Redesigning a nanobody against a RovC-like DNA-binding domain, one round at a time

The target is the T6SS transcription factor RovC-like DNA binding domain-containing protein from Sphingomonadaceae, and the sequence used may be one domain of it: MMSGKHFEDRAPDPPQLTVYDEEHLADYLRLLDADDDGTDWRDIAVRIFGIDPAAEPERAQEMHASHLARARWMTEVGYAWLLGPLATKQR
The binder is a nanobody, numbered like the target sequentially along the chain shown, and it started as: QVQLQESGGGLVQPGGSLRLSCAASGSISGLSLMGWYRQPPGKQREWVATIFRGDITVYADSVKGRFAISRDNAKNTVYLQMNDLKPEDTAVYYCNARKGNTRSWGQGTQVTVSS

The predicted pose of the binder on its target:
Amino acid sequence: MMSGKHFEDRAPDPPQLTVYDEEHLADYLRLLDADDDGTDWRDIAVRIFGIDPAAEPERAQEMHASHLARARWMTEVGYAWLLGPLATKQR
Amino acid sequence: QVQLQESGGGLVQPGGSLRLSCAASGSISGLSLMGWYRQPPGKQREWVATIFRGDITVYADSVKGRFAISRDNAKNTVYLQMNDLKPEDTAVYYCNARKGNTRSWGQGTQVTVSS
Repeated sequence: MMSGKHFEDRAPDPPQLTVYDEEHLADYLRLLDADDDGTDWRDIAVRIFGIDPAAEPERAQEMHASHLARARWMTEVGYAWLLGPLATKQR
Repeated sequence: QVQLQESGGGLVQPGGSLRLSCAASGSISGLSLMGWYRQPPGKQREWVATIFRGDITVYADSVKGRFAISRDNAKNTVYLQMNDLKPEDTAVYYCNARKGNTRSWGQGTQVTVSS
């Protein structure tokens, strides 16, 4: 039996990697793939976040937009933190 | 532009193992991640596994504990070790790389798990 993961209504926004990010790496990849494939955000909200966009349109839109933005940050900046915050940037 | 070439696919019995390779024609040092996807017959392409810089790996639930992704930066190659294969793993397997918002795909290699 599959169960959904816990998602915050907004993805974290600090300049460093968080535990939440590490727990949601696979979900970030799914979001990036869906975005690249042109999947409608309403379908993404159901499939990834398990939330009904017709019942909770503002929450679903914010959840999708913030997590997608965080996923993009991961591909551009956040991966450096997976090596340790000090290993690549201060040495 | 990175070009990707998969190899190692084939026919195997349930419970068997295969190792897929993905050779890159260009440098992989600037890539944020590389991974494997698969397209089962008549279905949409689905994510299988990803390896980030620093050898952090993530897997789809359906393959956790059975598949292992790794890479060899000196050979510009990513591997997918597939163990305890099941008929449901039958698919064309594609290698993928991402640099920023740009994805690169290989041509695919067929894996068939048949009793």
All structures and all binding outcomes described here were computed, not measured.

The first round made one mutation, R to A at position 98, in CDR3. It is predicted to be damaging, so the starting design remained the best design so far. R98 had packed on the target's L32 and T75 and formed salt bridges with its D33 and D36. No reliable placement was found for A98. The likely reason is charge: alanine has none to offer the two aspartates.

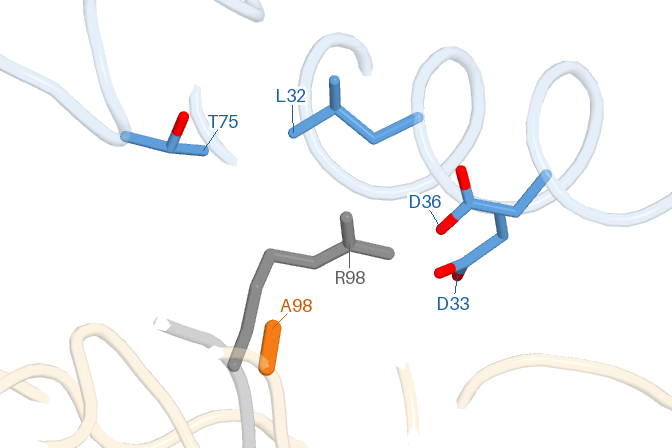
R98A, with the old side chain in gray, the new one in orange, and the target's L32, D33, D36 and T75 in blue. These views use one predicted model apiece and draw its polar contacts as dashes; the description keeps to bonds found in a majority of the models.

The second round tested F to S at position 52, in CDR2. Predicted affinity decreases, and the mutation was not kept. F52 had packed on L29, Y79 and L82 of the target, a largely nonpolar patch on its helices. The model could not place S52 with confidence. Serine is small and polar, so it probably cannot replace the contact surface of the aromatic ring.

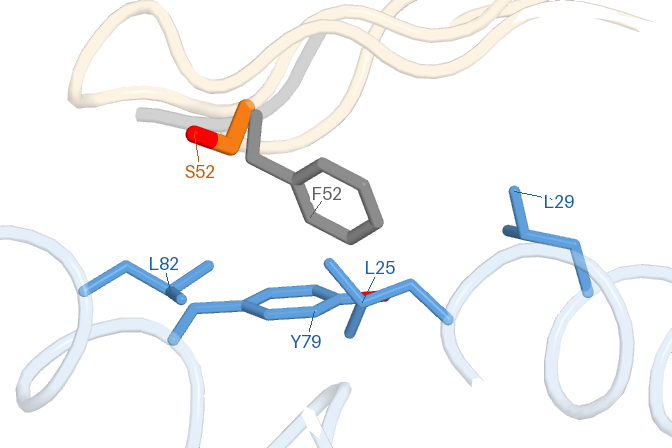
F52S, with the variant laid onto the earlier design's pose, beside the target's L25, L29, Y79 and L82.

Next came G to P at position 100, in CDR3. It is predicted to be tolerated, with no real change, and the best design so far stayed in place. G100 had only grazed the target's T75. P100 packed on T75 and E76, and its backbone hydrogen-bonded to T75. The whole pose shifted, with the binder's R45 reaching D37 and its R53 packing on L83. Why these additions brought no predicted benefit is not clear from the contacts.

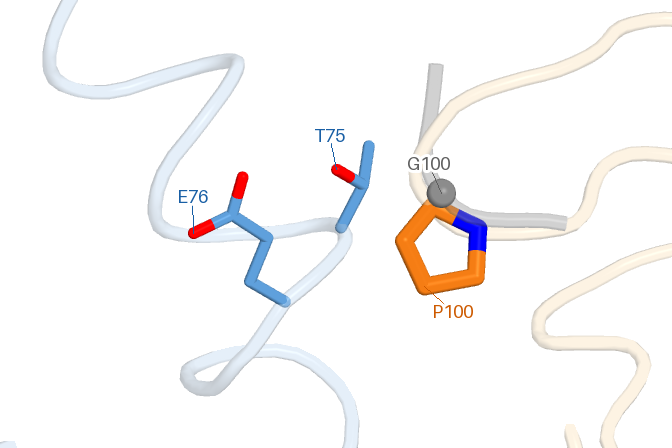
G100P beside the target's T75 and E76.

The fourth round combined three mutations: G to Q at position 54, N to S at position 101 and R to N at position 103. The trio is computed to be unfavorable and was dropped. Before it, R103 had made salt bridges with the target's D33, D36 and D37, while G54 and N101 made only slight contact. None of the new residues could be placed reliably. Losing the positive charge at 103 may have contributed, but the round cannot separate the three.

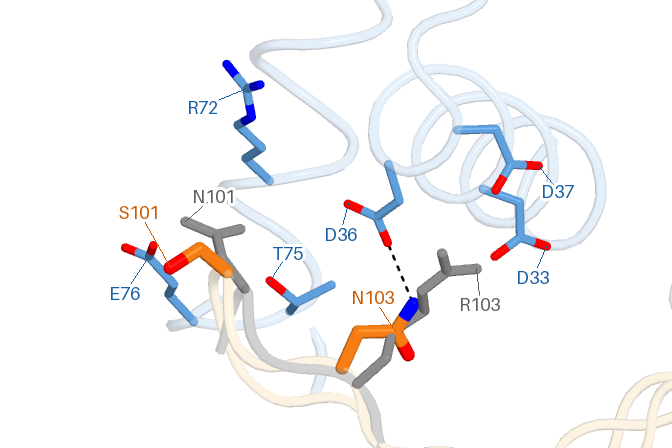
R103N and N101S beside the target's D33, D36, D37, R72, T75 and E76.

Another trio followed: L to V at position 33, V to I at position 58 and R to K at position 103. The variant scores about level with the best design so far in the predictions, and was not carried forward. V33 lost the packing on Y79 that L33 had made, whereas I58 kept L25 and added A26. K103 held its salt bridges with D33 and D36 but not the one with D37. Lysine keeps the positive charge, which probably helps explain why the trio was tolerated.

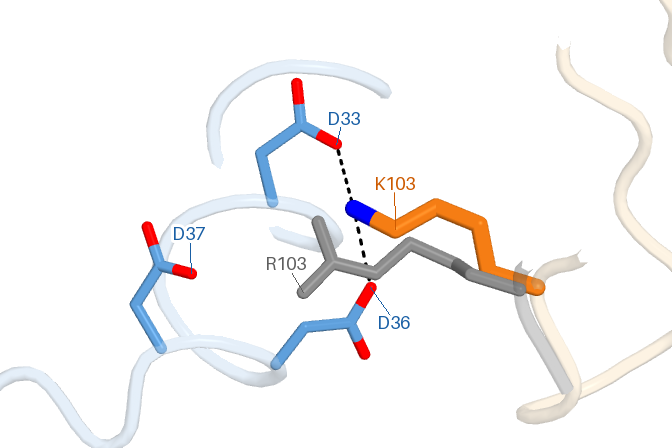
R103K beside the target's D33, D36 and D37.

The sixth round changed L to G at position 33, G to Y at position 54 and R to H at position 103. Predicted affinity falls sharply, and the trio was discarded. L33 had packed on Y79, and R103 had bridged the three aspartates. No confident placement emerged for any of the replacements. Glycine has no side chain to pack and histidine is a weaker positive charge than arginine, so either could have hurt, as could the tyrosine.

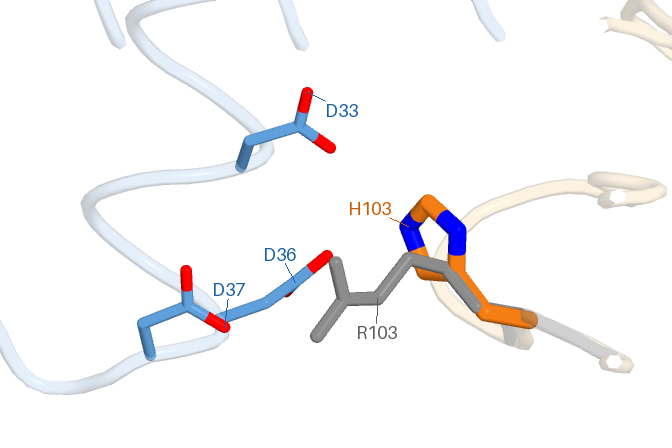
R103H, with the variant laid onto the earlier design's pose, beside the target's D33, D36 and D37.

The seventh round made a single mutation, G to M at position 54, in CDR2. It is predicted to be tolerated, leaving affinity about the same, so the design was not updated. Where G54 had only brushed L83, M54 packed on it. At the same time the binder's F52 lost its packing on L82. One nonpolar contact was gained as another was lost, which may be why the two designs came out level.

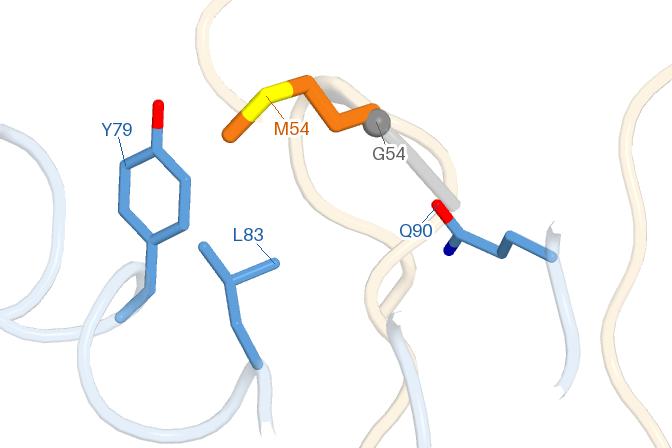
G54M, with the old binder laid onto the new pose, beside the target's Y79, L83 and Q90.

Three mutations came next: G to S at position 30, K to R at position 99 and N to S at position 101. The variant is computed to be neutral, and the best design so far was unchanged. Positions 30 and 99 had no steady contact with the target before or after. N101 had lightly touched D36 and R72, and S101 touched only D36. With so little contact altered, little change would be expected.

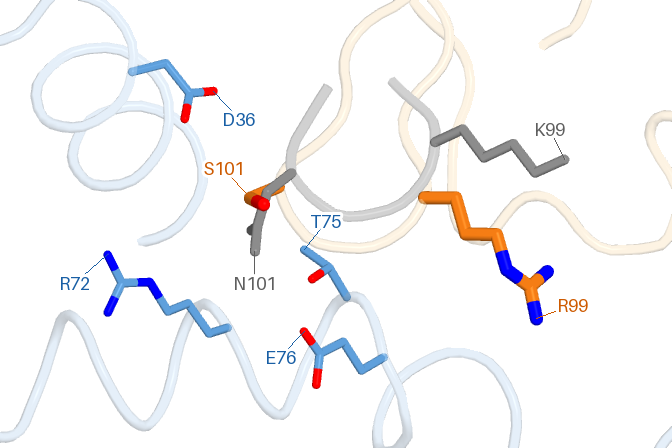
N101S and K99R beside the target's D36, R72, T75 and E76.

The ninth round put charge at three positions: L to K at 33, I to R at 56 and R to E at 103. The trio is predicted to be highly damaging and was rejected. L33 had packed on Y79 and I56 on L82, while R103 had paired with D33, D36 and D37. None of the new side chains had a dependable position. Glutamate would be expected to repel those aspartates, though the other two mutations may share the blame.

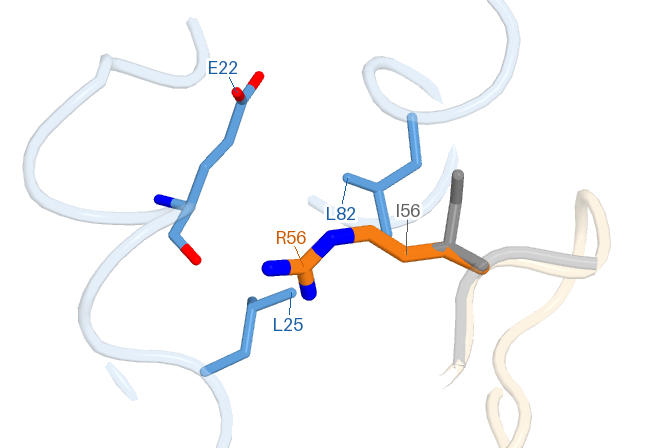
I56R, with the variant laid onto the earlier design's pose, beside the target's E22, L25 and L82.

The tenth round joined S to K at position 32, F to G at position 52 and G to M at position 100. The variant scores below the best design so far in the predictions, which therefore stood. S32 and G100 had each only skimmed T75, but F52 had packed on L29, Y79 and L82. The model settled on no trustworthy pose. Glycine removes the aromatic side chain altogether, a plausible part of the loss that this trio cannot isolate.

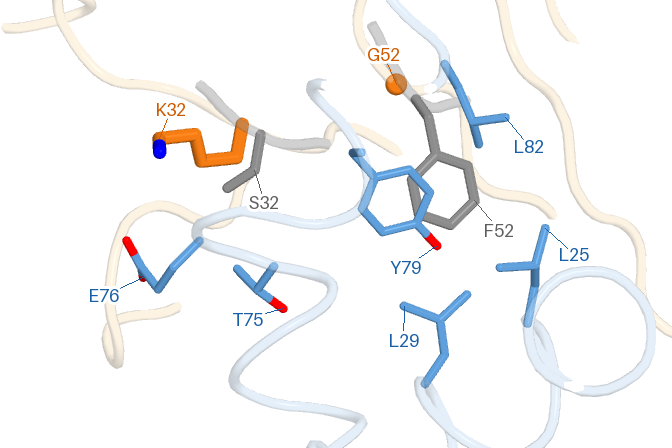
S32K and F52G beside the target's L25, L29, T75, E76, Y79 and L82.

Then R to H was tried at position 53, in CDR2. Predicted affinity neither rises nor falls noticeably, and the mutation was not adopted. R53 had made glancing contact with A80 and L82, whereas H53 packed on L83. Elsewhere, the binder's R45 gained a salt bridge with D37. The contacts do not explain why these apparent gains left the prediction level.

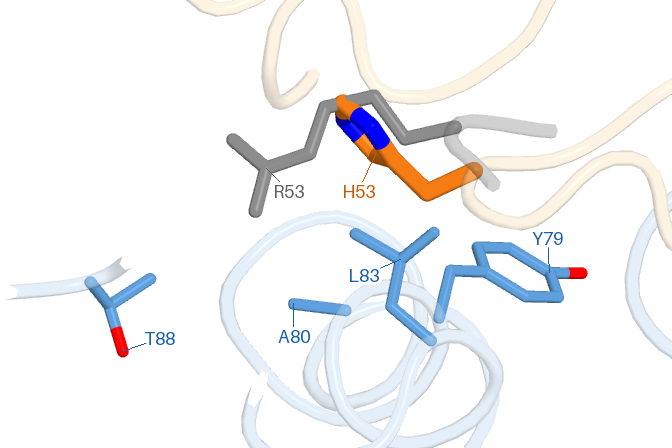
R53H beside the target's Y79, A80, L83 and T88.

The next mutation was N to L at position 101, in CDR3. Predicted affinity increases by a large margin, and this variant became the best design so far. N101 had only touched D36 and R72, while L101 packed on R72 and T75. R45 also gained a salt bridge with D37, and V58 moved its packing from L25 to A26. Leucine offers more nonpolar surface than asparagine, which probably favors the closer packing.

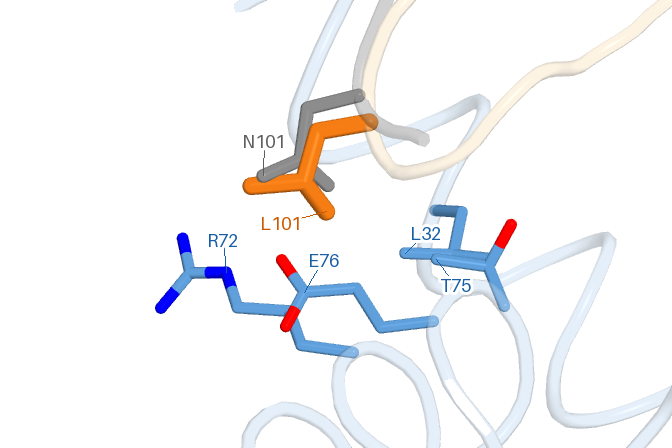
N101L beside the target's L32, R72, T75 and E76.

Building on L101, the thirteenth round made L to I at position 31, R to P at position 53 and T to R at position 102. The trio is predicted to be advantageous, and all three were carried forward. I31 and R102 made no steady contact with the target. R53 had packed on A80 and hydrogen-bonded to its backbone, and P53 packed instead on Y79, L82 and L83. F52 lost L82, and G100 lost a backbone hydrogen bond to T75. Proline's nonpolar surface may suit this patch, but the gain belongs to the trio.

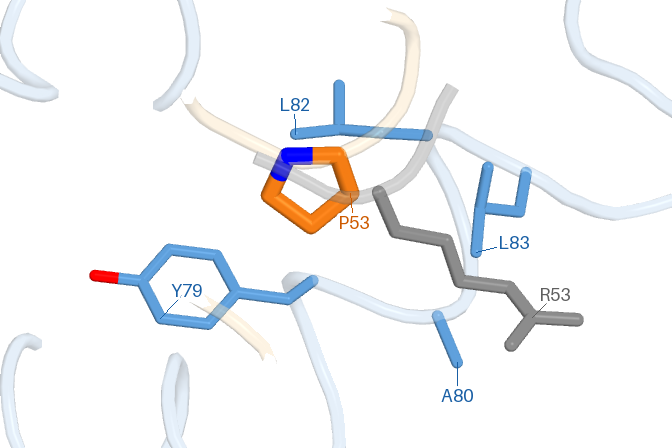
R53P beside the target's Y79, A80, L82 and L83.

The following round changed L to R at position 33, F to Y at position 52 and R to F at position 103. It is computed to be strongly unfavorable, and the best design so far was kept. L33 had packed on Y79, F52 on L25, L29 and Y79, and R103 had bridged the three aspartates. No new residue was placed convincingly. Phenylalanine cannot form those salt bridges, a likely but unisolated part of the cost.

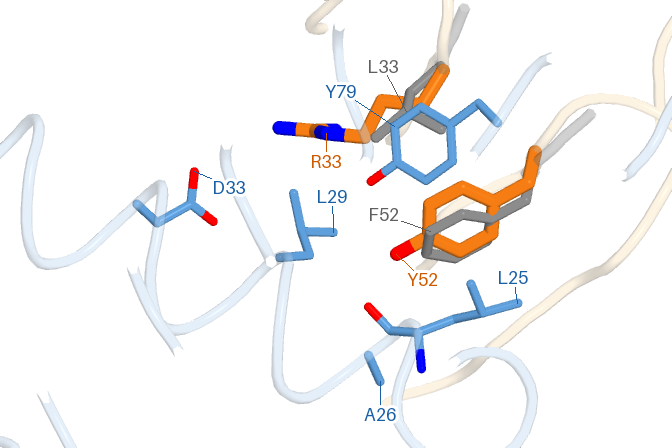
F52Y and L33R, with the variant laid onto the earlier design's pose, beside the target's L25, A26, L29, D33 and Y79.

Round fifteen combined S to G at position 32, P to E at position 53 and G to Y at position 100. Predicted affinity drops heavily, and none was retained. G32 lost the packing on Y79 that S32 had made. E53 kept L83 but lost Y79 and L82, while Y100 gained packing on E76. A charged glutamate probably fits the nonpolar patch less well than proline, although the three effects remain tangled.

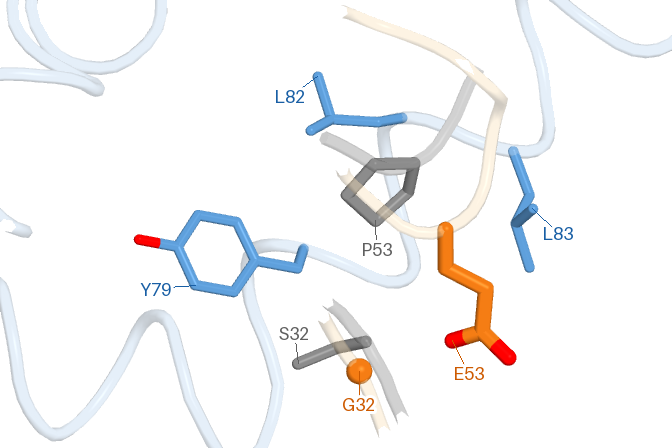
P53E and S32G beside the target's Y79, L82 and L83.

Position 98 was then revisited with a single mutation, R to E. It is predicted to be severely damaging and was not kept. R98 had packed on L32 and paired with D33 and D36. E98 instead formed a salt bridge with the target's own R30, in a different pose. The reversed charge would be expected to repel the aspartates, consistent with the binder settling elsewhere.

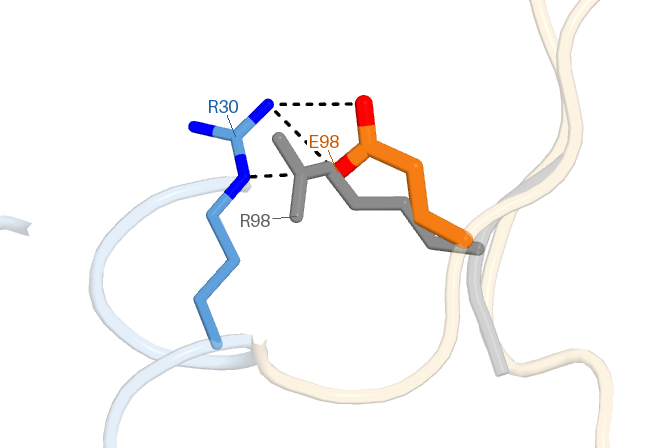
R98E, with the old binder laid onto the new pose, beside the target's R30.

The seventeenth round changed G to R at position 30, in CDR1. Predicted affinity rises, and the variant became the best design so far. G30 had made no steady contact, whereas the binder's new R30 packed on L83. Its neighbor I31 gained packing on Y79 and A80, while S32 lost Y79. Arginine's long side chain can reach a surface that glycine could not, which may account for part of the gain.

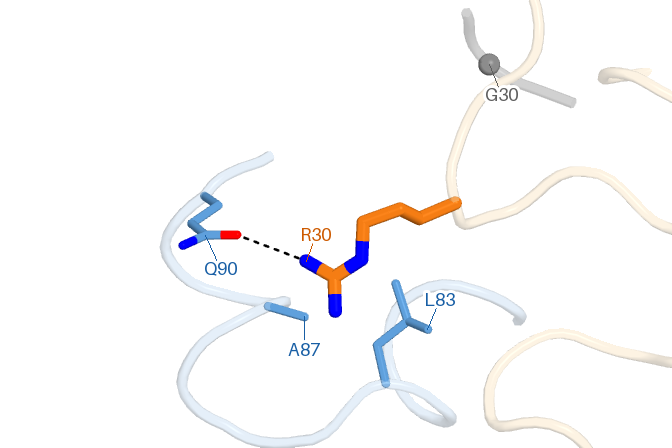
G30R, with the old binder laid onto the new pose, beside the target's L83, A87 and Q90.

The eighteenth round brought together F to Y at position 52, R to Y at position 98 and G to S at position 100. The variant scores far below the best design so far in the predictions and was set aside. F52 had packed on L25 and Y79, and R98 had packed on L32 and paired with D33 and D36. No replacement was confidently placed. Tyrosine at 98 lacks arginine's positive charge, a probable contributor, but the trio hides each share.

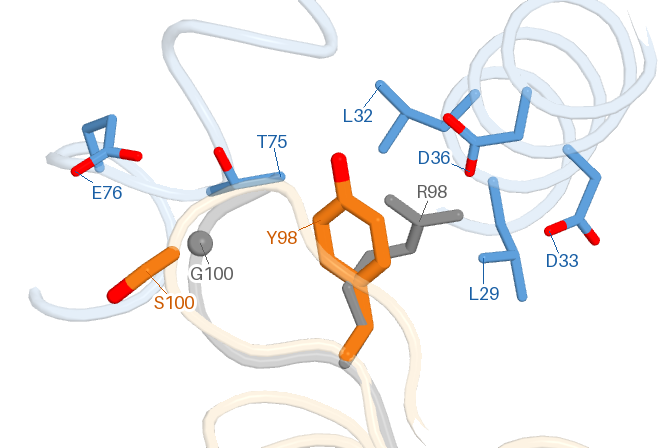
R98Y and G100S, with the variant laid onto the earlier design's pose, beside the target's L29, L32, D33, D36, T75 and E76.

The overall best is therefore the design from the seventeenth round, predicted to bind far better than the start and carrying G30R, L31I, R53P, N101L and T102R: QVQLQESGGGLVQPGGSLRLSCAASGSISRISLMGWYRQPPGKQREWVATIFPGDITVYADSVKGRFAISRDNAKNTVYLQMNDLKPEDTAVYYCNARKGLRRSWGQGTQVTVSS

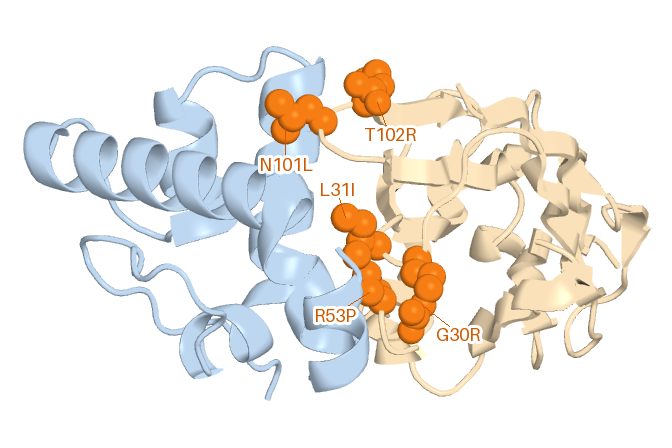
The whole final complex, with the target in pale blue, the binder in pale orange, and the side chains that differ from the start as orange spheres.

The predictions favor a binder that meets two features of this target: the acidic stretch D33, D36 and D37, and the largely nonpolar surface around L25, L29, Y79, L82 and L83. Against the acidic stretch, position 98 wants arginine: alanine and glutamate each did worse alone. Position 103 appears to want a positive charge. Lysine was tolerated there within a trio, while asparagine, histidine, glutamate and phenylalanine appeared only in trios that did worse.

On the nonpolar side, position 52 favors phenylalanine. Serine alone was worse, and glycine and tyrosine came only in losing combinations. Position 33 seems to suit a nonpolar side chain, since valine was tolerated in a trio but glycine, lysine and arginine fell in failed ones. Proline at 53 came with a gain and glutamate there with a large loss, both in trios, while histidine alone was neutral.

The clearest improvements are leucine at 101 and arginine at 30, each tested alone. Serine at either position brought no gain in the combinations tried. The main things to avoid are negative charge facing the aspartates and the loss of nonpolar surface at position 52. New contacts are no guarantee either: proline at 100 and methionine at 54 both added packing without improving the prediction.